# Replacements in an antibody Fv designed against DsrE

The target was the putative sulfurtransferase DsrE.

Target sequence: MRYALLVQGAPYSSQASHSALRFAAALLARGHHLACVFFYHDGVYNAARLAAPPQDEPHLLDAWRRLSEEHGTQLQVCIAAALRRGLLDEREASRHGKSGHSVEPPFELTGLGQLIDLGLGVDRLVTFAP

Starting Fv, numbered sequentially along each chain: VH: QVQLVQSGAEVKKPGASVKVSCKASGYNLTTYVLHWVRQAPGQGLEWMGYINSRNDIIKYNEKFKGKATMTSDTSASTAYMELSSLRSDDTAVYYCARKEDLLYFAFAYWGQGTTVTVSS VL: DIVMTQSPSTLSASVGDRVTITCKASQSVSTSLAWYQQKPGKAPKLLISDASSLQSGVPSRFSGSGSGTEFTLTISSLQPDDFATYFCQQYKTSTSTFGQGTKLEIK

Predicted complex (target, then binder):
């Protein structure tokens, strides 16, 4: 079965991101396919490379990156939500005259149209809201 | 219950190749990536890369690109690593290893190791 | 690549001693660090994951601590079975790296 996840909650302010990550691991361990994880609203903070939580806390970004690298899962970040929150990739940082960027591969900034197109190619879309 | 059983020791001449196998049991080989790690005599451990046998995603440590080729046969529940153009500094013990689960990244399961000796 | 440096390279100790082995990372690895024990001719055995999480079946005399760039493995009361080589490993980055090892020998 092909899955996509929609993650709407930030890793620091709700359990939505942790629940989504555990669900992703469980579905992969059961032999399902995780095509895509969409980060929307405050969920875009999962892609914040420059976040500096206390060094004794796990970084959920690392877990998402590992799943994408090892299993081919696409990590899609809503571009409008990300840019509004100061989360730019290298291209967008250059376009907006910023001196740094937060978003790097395997996380990709995407528009809502691409999110809809990818969602149409899956059997299940599961939402994790704050 | 998870077991990784590797092929036996190999002695090779410089310039030859060797193919090491790692047979997985107690789990589905396609569910977890399989890592390869080497240990030269009297030295520490070096991560070589991994293979995802479900979709053939392969990641090599840059140091071993061109030296190592990772493959798998899912019907035999077996992963392989081939070392080409062997040199004396390829003499090492080669391990396959697997993480505990998809969220924990330390190597909980190891093969017994395959000693590859390259000598004239 | 993140360089992992262990100290000491060799440690001589007696049964009953408290021993501490350190591992230093060239940049922060947060808590993405494991400790392994390896006996001659054997594969490494995972002792501790995520800096401080003790693996099932590992004696409670083993403990890990630290975060960021500096980590310790402690054996509170050394037993005969504990004479081995110990390795740390970071898995923060895609290219995982290991420390060079610490050989724990009987005094």
């Amino acid at each position: 079965m092909r899955y996509a996840l929609l993650v709407q909650g930030a890793p620091y302010s709700s359990q939505a991101s942790h629940s989504a990550l555990r669900f992703a691991a469980a579905l992969l361990a059961r032999g399902h396919h995780l095509a895509c994880v969409f980060f929307y609203h405050d969920g875009v903070y999962n892609a914040a490379r420059l976040a500096a939580p206390p060094q004794d806390e796990p970084h959920l970004l690392d877990a998402w990156r590992r799943l994408s690298e090892e299993h081919g899962t696409q990590l899609q970040v809503c571009i409008a939500a990300a840019l509004r929150r100061g989360l730019l990739d290298e291209r967008e940082a250059s376009r907006h005259g910023k001196s740094g960027h937060s978003v790097e591969p395997p996380f990709e900034l995407t528009g809502l149209g691409q999110l809809i197109d990818l969602g149409l190619g899956v059997d299940r879309l599961v939402t994790f809201a704050p | 219950q998870v077991q990784l059983v590797q092929s036996g020791a190999e002695v090779k001449k410089p310039g030859a190749s060797v193919k090491v196998s790692c047979k997985a049991s107690g789990y589905n080989l396609t569910t977890y990536v399989l890592h390869w790690v080497r240990q030269a005599p009297g030295q520490g451990l070096e991560w070589m890369g991994y293979i995802n046998s479900r979709n053939d995603i392969i990641k090599y440590n840059e140091k071993f690109k061109g030296k190592a080729t990772m493959t798998s046969d899912t019907s035999a529940s077996t992963a392989y690593m081939e070392l080409s153009s062997l040199r004396s500094d390829d003499t090492a013990v080669y391990y396959c290893a697997r993480k505990e689960d998809l969220l924990y990244f330390a190597f909980a399961y190891w093969g017994q190791g395959t000693t590859v000796t390259v000598s004239s | 690549d993140i360089v992992m440096t262990q100290s000491p390279s060799t440690l001589s100790a007696s049964v009953g001693d408290r021993v501490t082995i350190t591992c230093k990372a060239s940049q922060s690895v947060s808590t993405s660090l494991a400790w392994y024990q390896q006996k001659p001719g054997k594969a490494p055995k995972l002792l501790i994951s995520d800096a401080s999480s003790l693996q099932s079946g590992v004696p409670s005399r083993f403990s890990g601590s630290g975060s960021g760039t500096e980590f310790t493995l402690t054996i509170s009361s050394l037993q005969p079975d504990d004479f081995a080589t110990y390795f740390c490993q970071q898995y923060k980055t895609s290219t995982s790296t290991f420390g060079q090892g610490t050989k724990l020998e009987i005094k």

All structures and changes in binding described here were predicted by computation rather than measured.

## Light-chain S to N at position 94

S to N at light-chain position 94, when placed in the starting design, shifted predicted binding unfavorably. The serine, in CDR-L3, hydrogen-bonded to target E69. Asparagine kept that bond and also reached target R65, while the light-chain K92 backbone bonded to target R66. These added contacts did not explain the loss, and the starting design remained the current lead.

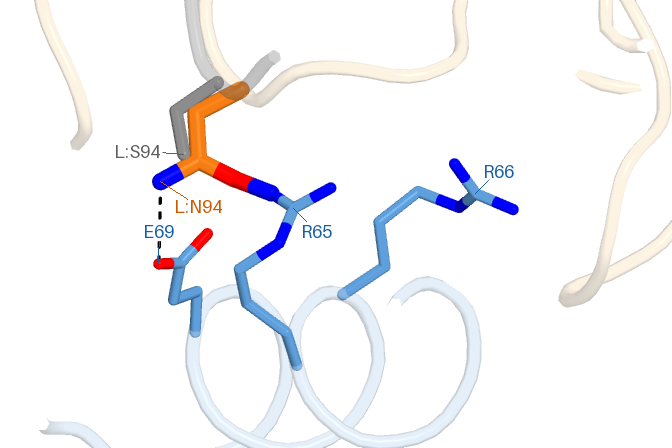
Light-chain S (gray) to N (orange) at position 94, with target R65, R66 and E69 (blue). Dashes in these pictures mark polar contacts in a single prediction; the discussion ignores those that don't recur across predictions.

## Light-chain S to Y at position 94

With S to Y at light-chain position 94, the mutant ranked far below the current lead as a predicted binder. Tyrosine only grazed target E69, losing the hydrogen bond. Light-chain T31 and S67 also left target D56, and light-chain K92 lost its bond to target H59. The bulky ring may have displaced the light chain.

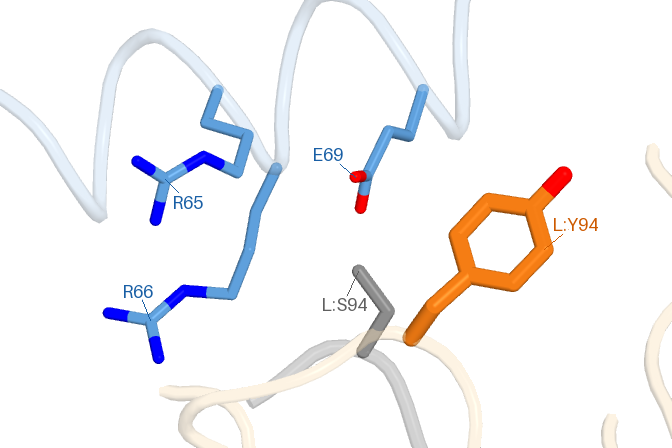
Light-chain S to Y at position 94, with target R65, R66 and E69.

## Light-chain K to N at position 92

Computed affinity following K to N at light-chain position 92 turned out lower. This CDR-L3 lysine had hydrogen-bonded to target H59 and packed against target D62, forming a salt bridge. Asparagine retained only the backbone hydrogen bond to target R65. Its shorter, neutral side chain was probably a poorer partner for the acidic target D62, and lysine was kept.

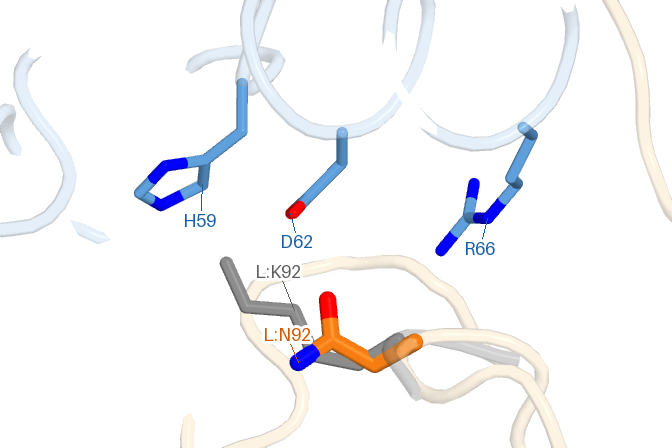
Light-chain K to N at position 92, with target H59, D62 and R66.

## Light-chain S to D at position 30

With S to D at light-chain position 30, modelled affinity stayed about where it was. The CDR-L1 serine had hydrogen-bonded to the backbone of target Q55 and E57 and rested against target H59. Aspartate gave up these contacts and sat near the like-charged target D62. Light-chain T31 and S67 lost target D56, and light-chain K92 lost target H59. The contacts did not explain why this was tolerated. The replacement was not adopted.

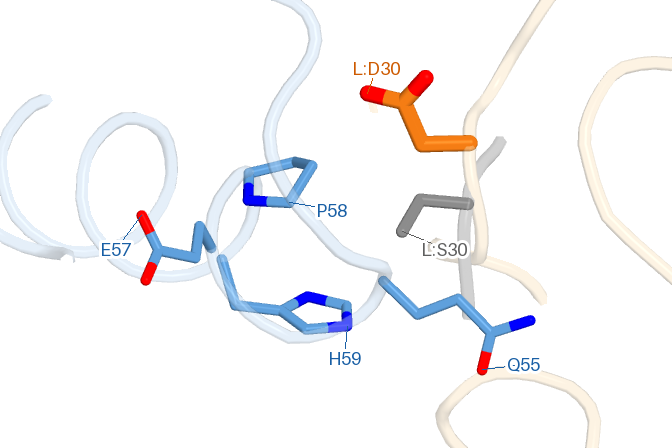
Light-chain S to D at position 30, with target Q55, E57, P58 and H59.

## Heavy-chain K to E at position 99

The mutant carrying K to E at heavy-chain position 99 showed a predicted affinity gain. In CDR-H3, lysine had formed a salt bridge with target E70 while lying close to the positive target R66. Glutamate reversed the arrangement, bridging to R66 and lying near E70, and heavy-chain F105 lost contact with target A63. Relieving repulsion with the arginine may have outweighed these costs. This mutant became the current lead.

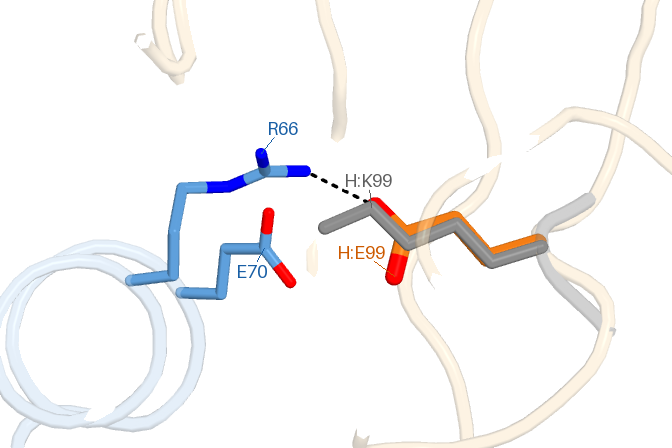
Heavy-chain K to E at position 99, with target R66 and E70.

## Heavy-chain F to P at position 105

F to P at heavy-chain position 105, when placed in the current lead, shifted predicted binding favorably. Both residues lay against target R66, but their neighbors behaved differently. Heavy-chain L102 exchanged packing with target L28 and A29 for packing with R66 and L67, and its backbone hydrogen-bonded to R66. Heavy-chain E99 lost its salt bridge. Proline restricts the backbone and may have held CDR-H3 in a better-fitting shape. The replacement was carried forward.

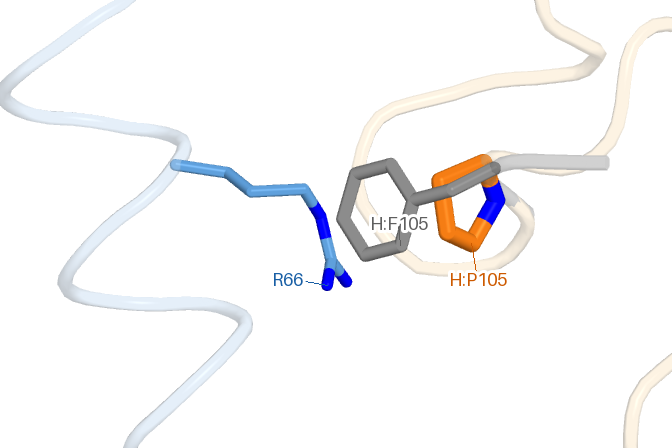
Heavy-chain F to P at position 105, with target R66.

## Heavy-chain Y to L at position 32 and light-chain S to D at position 94

With Y to L at heavy-chain position 32 and S to D at light-chain position 94, the mutant ranked far below the current lead in predicted binding. In CDR-H1, a marginal contact with target A29 became one with target H71. Light-chain S94 had by now been hydrogen-bonding to target R65 and E69, whereas aspartate lost both bonds and pressed against the like-charged E69. Heavy-chain L102 also stopped packing against target R66. Charge repulsion was a plausible cause, although neither replacement was tested alone. Both were discarded.

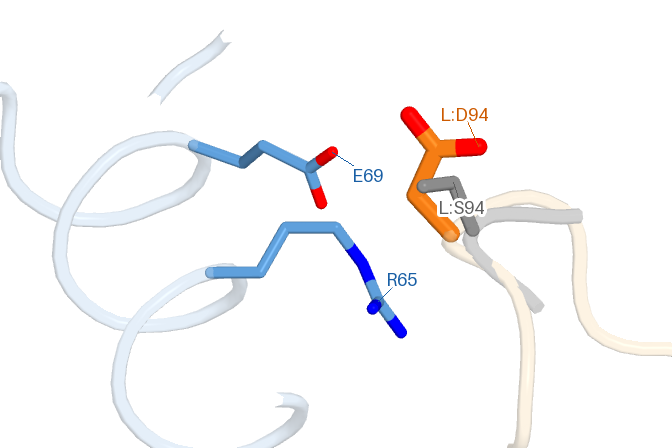
Light-chain S to D at position 94, with target R65 and E69.

## Heavy-chain S to A at position 53

Predicted affinity following S to A at heavy-chain position 53 was essentially unchanged. Neither residue at this CDR-H2 site made a persistent target contact, which probably explained the tolerance. Light-chain S67 gained contact with target Q55, but the current lead was retained.

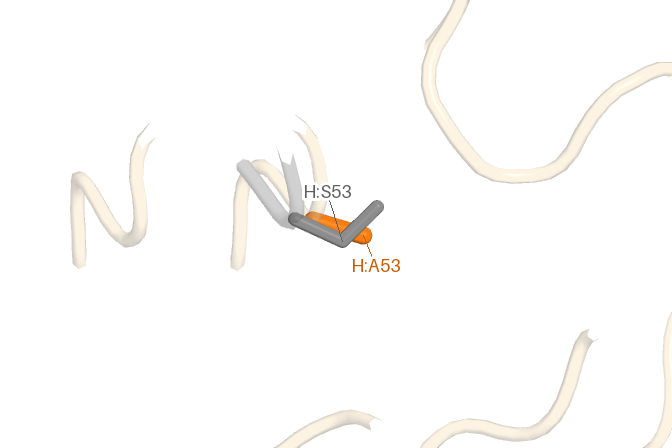
Heavy-chain S to A at position 53, with no target residue near enough to draw.

## Light-chain K to R at position 92

With K to R at light-chain position 92, computed affinity held roughly steady. Arginine lost the close packing against target D62 but preserved the salt bridge to it and the backbone bond to target R65. Either long, positive side chain appeared adequate, and lysine stayed.

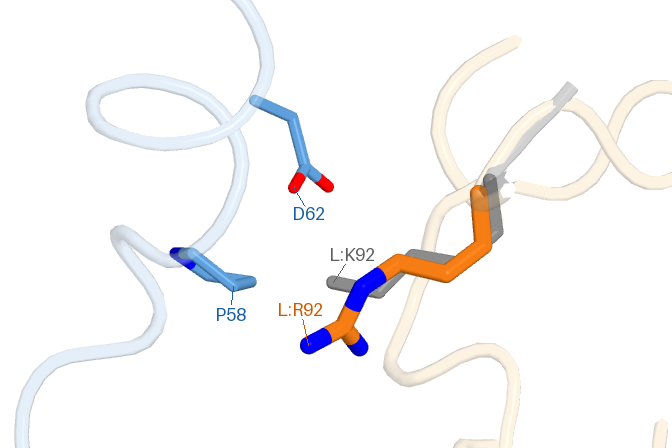
Light-chain K to R at position 92, with target P58 and D62.

## Heavy-chain E to Y at position 99 and L to Y at position 103

The heavy-chain mutant combining E to Y at position 99 with L to Y at position 103 was near parity with the current lead in predicted affinity. Heavy-chain Y99 removed the like-charge pairing with target E70, hydrogen-bonded to it, and lay against both it and target R66. Heavy-chain Y103 kept contact with target L21, traded R22 for L60, and hydrogen-bonded to H18. The replacements may have been individually neutral or may have offset each other. Neither was kept.

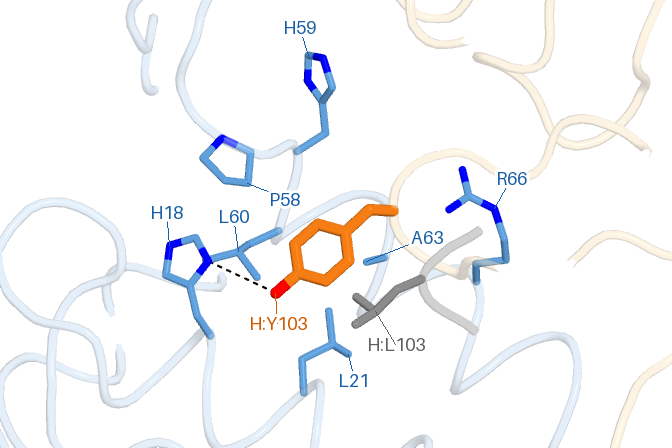
Heavy-chain L to Y at position 103, with target H18, L21, P58, H59, L60, A63 and R66.

## Light-chain K to H at position 92

K to H at light-chain position 92, when placed in the current lead, left predicted binding about where it was. Histidine replaced the salt bridge to target D62 with a hydrogen bond, retaining the packing there and the backbone bond to target R65. Light-chain S32 also bonded to D62. Hydrogen bonding thus seemed able to substitute for the charge pair, although lysine remained in the current lead.

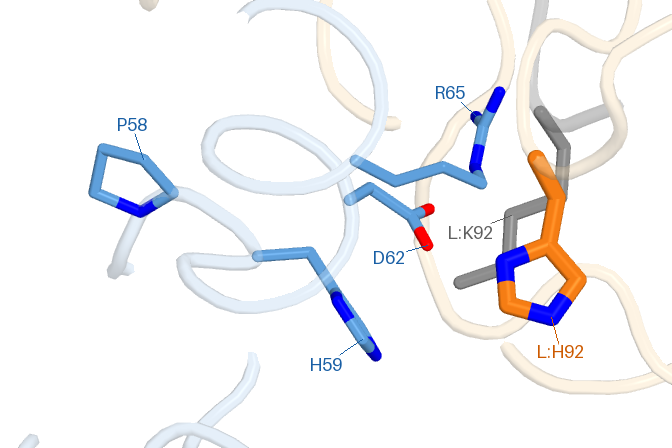
Light-chain K to H at position 92, with target P58, H59, D62 and R65.

## Heavy-chain T to N at position 31 and light-chain S to Y at position 30

With T to N at heavy-chain position 31 and S to Y at light-chain position 30, the mutant ranked above the current lead as a predicted binder. Heavy-chain T31 had only brushed the target, whereas asparagine packed against target A29 and hydrogen-bonded to its backbone. Light-chain S30 no longer had a stable contact, whereas tyrosine lay across target P53, P54, Q55 and H59, a loop whose prolines could suit an aromatic ring.

Heavy-chain Y32 gained contact with target A29, and light-chain S28 and T31 engaged target Q55 and D56, respectively. Heavy-chain R54 lost its bond to the target H32 backbone, and light-chain K92 its packing against target D62. Neither replacement could be credited separately, and both entered the current lead.

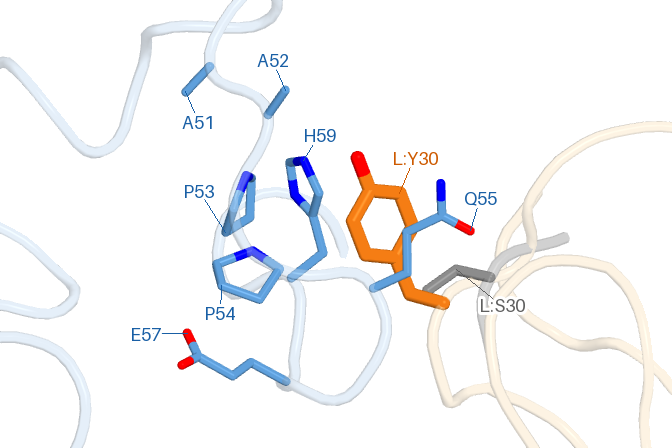
Light-chain S to Y at position 30, with target A51, A52, P53, P54, Q55, E57 and H59.

## Heavy-chain R to H at position 54 and light-chain K to N at position 92

Modelled affinity following R to H at heavy-chain position 54 and K to N at light-chain position 92 turned out lower. The CDR-H2 arginine had packed against target G31 and bonded to its backbone, while histidine merely skimmed target H33. Light-chain N92 bonded to target H59 but lost the salt bridge to D62. Heavy-chain L102 and L103 gained target A24 and A25, respectively, and light-chain Y30 lost target P54. The asparagine had already been unfavorable alone, so the histidine's share remained uncertain. The pair was rejected.

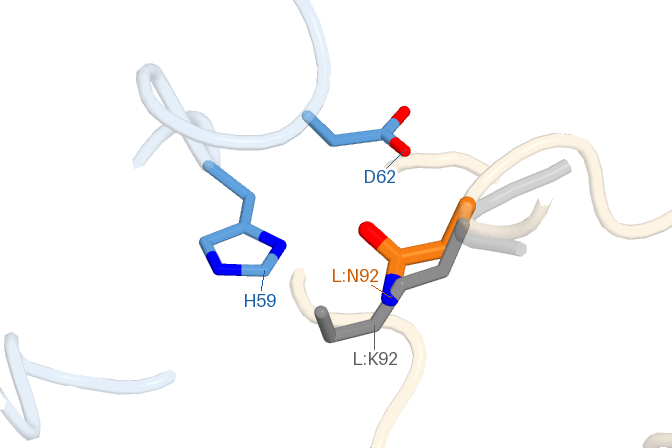
Light-chain K to N at position 92, with target H59 and D62.

## Heavy-chain S to A at position 53 and R to K at position 54

With heavy-chain S to A at position 53 and R to K at position 54, expected affinity stayed about level. Alanine, like serine, made no lasting contact. Lysine lost the packing against target G31 but bonded to the backbones of target G31 and H32, suggesting that either long hydrogen-bond donor could serve. The current lead was unchanged.

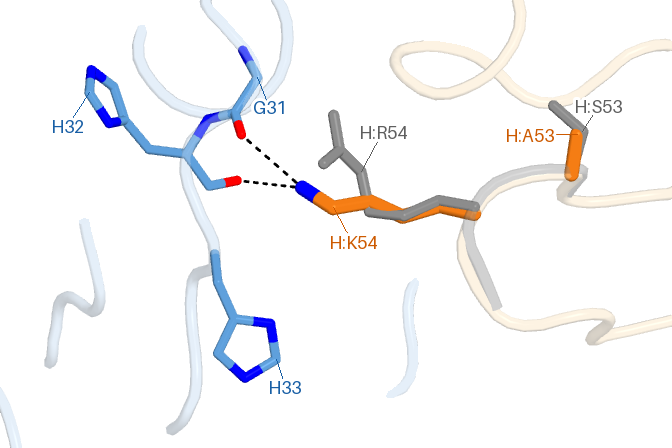
Heavy-chain R to K at position 54 and S to A at position 53, with target G31, H32 and H33.

## Final design and predicted preferences

The best design carried heavy-chain T to N at position 31, K to E at position 99 and F to P at position 105, together with light-chain S to Y at position 30. It ranked far above the start in predicted binding, and its interface was modelled with confidence.

Final sequence: VH: QVQLVQSGAEVKKPGASVKVSCKASGYNLTNYVLHWVRQAPGQGLEWMGYINSRNDIIKYNEKFKGKATMTSDTSASTAYMELSSLRSDDTAVYYCAREEDLLYPAFAYWGQGTTVTVSS VL: DIVMTQSPSTLSASVGDRVTITCKASQSVYTSLAWYQQKPGKAPKLLISDASSLQSGVPSRFSGSGSGTEFTLTISSLQPDDFATYFCQQYKTSTSTFGQGTKLEIK

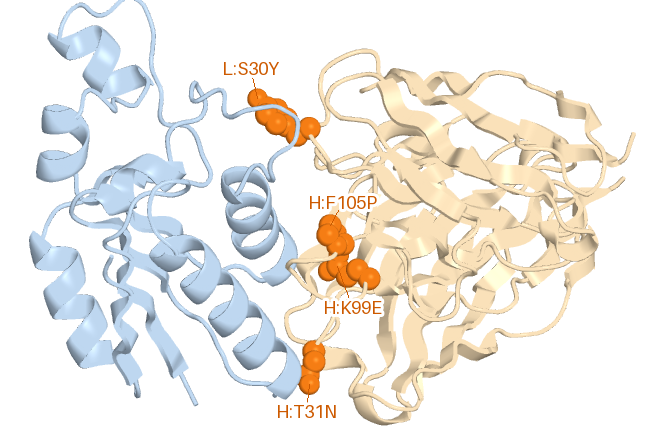
The final complex, with the target pale blue, the binder pale orange and side chains differing from the start as orange spheres.

In the modelled interface, heavy-chain L102, L103 and P105 supplied nonpolar packing against the target helices bearing L21 to A25 and R66 to L67, while heavy-chain V33, Y50, N52, N55 and I57 gathered around target E69 to H71. The predictions favored proline at heavy-chain position 105 and glutamate over lysine at position 99, where tyrosine was tolerated in a double mutant. They also favored, as a pair, heavy-chain N31 against target A29 and an aromatic light-chain Y30 against the target loop from P53 to H59. Arginine or lysine suited heavy-chain position 54 for reaching the target backbone.

At light-chain position 92, the predictions favored a side chain able to engage target D62, as lysine, arginine and histidine did and asparagine did not. At light-chain position 94, beside target E69, they favored the small, hydrogen-bonding serine and argued against larger side chains and, less certainly, acidic ones.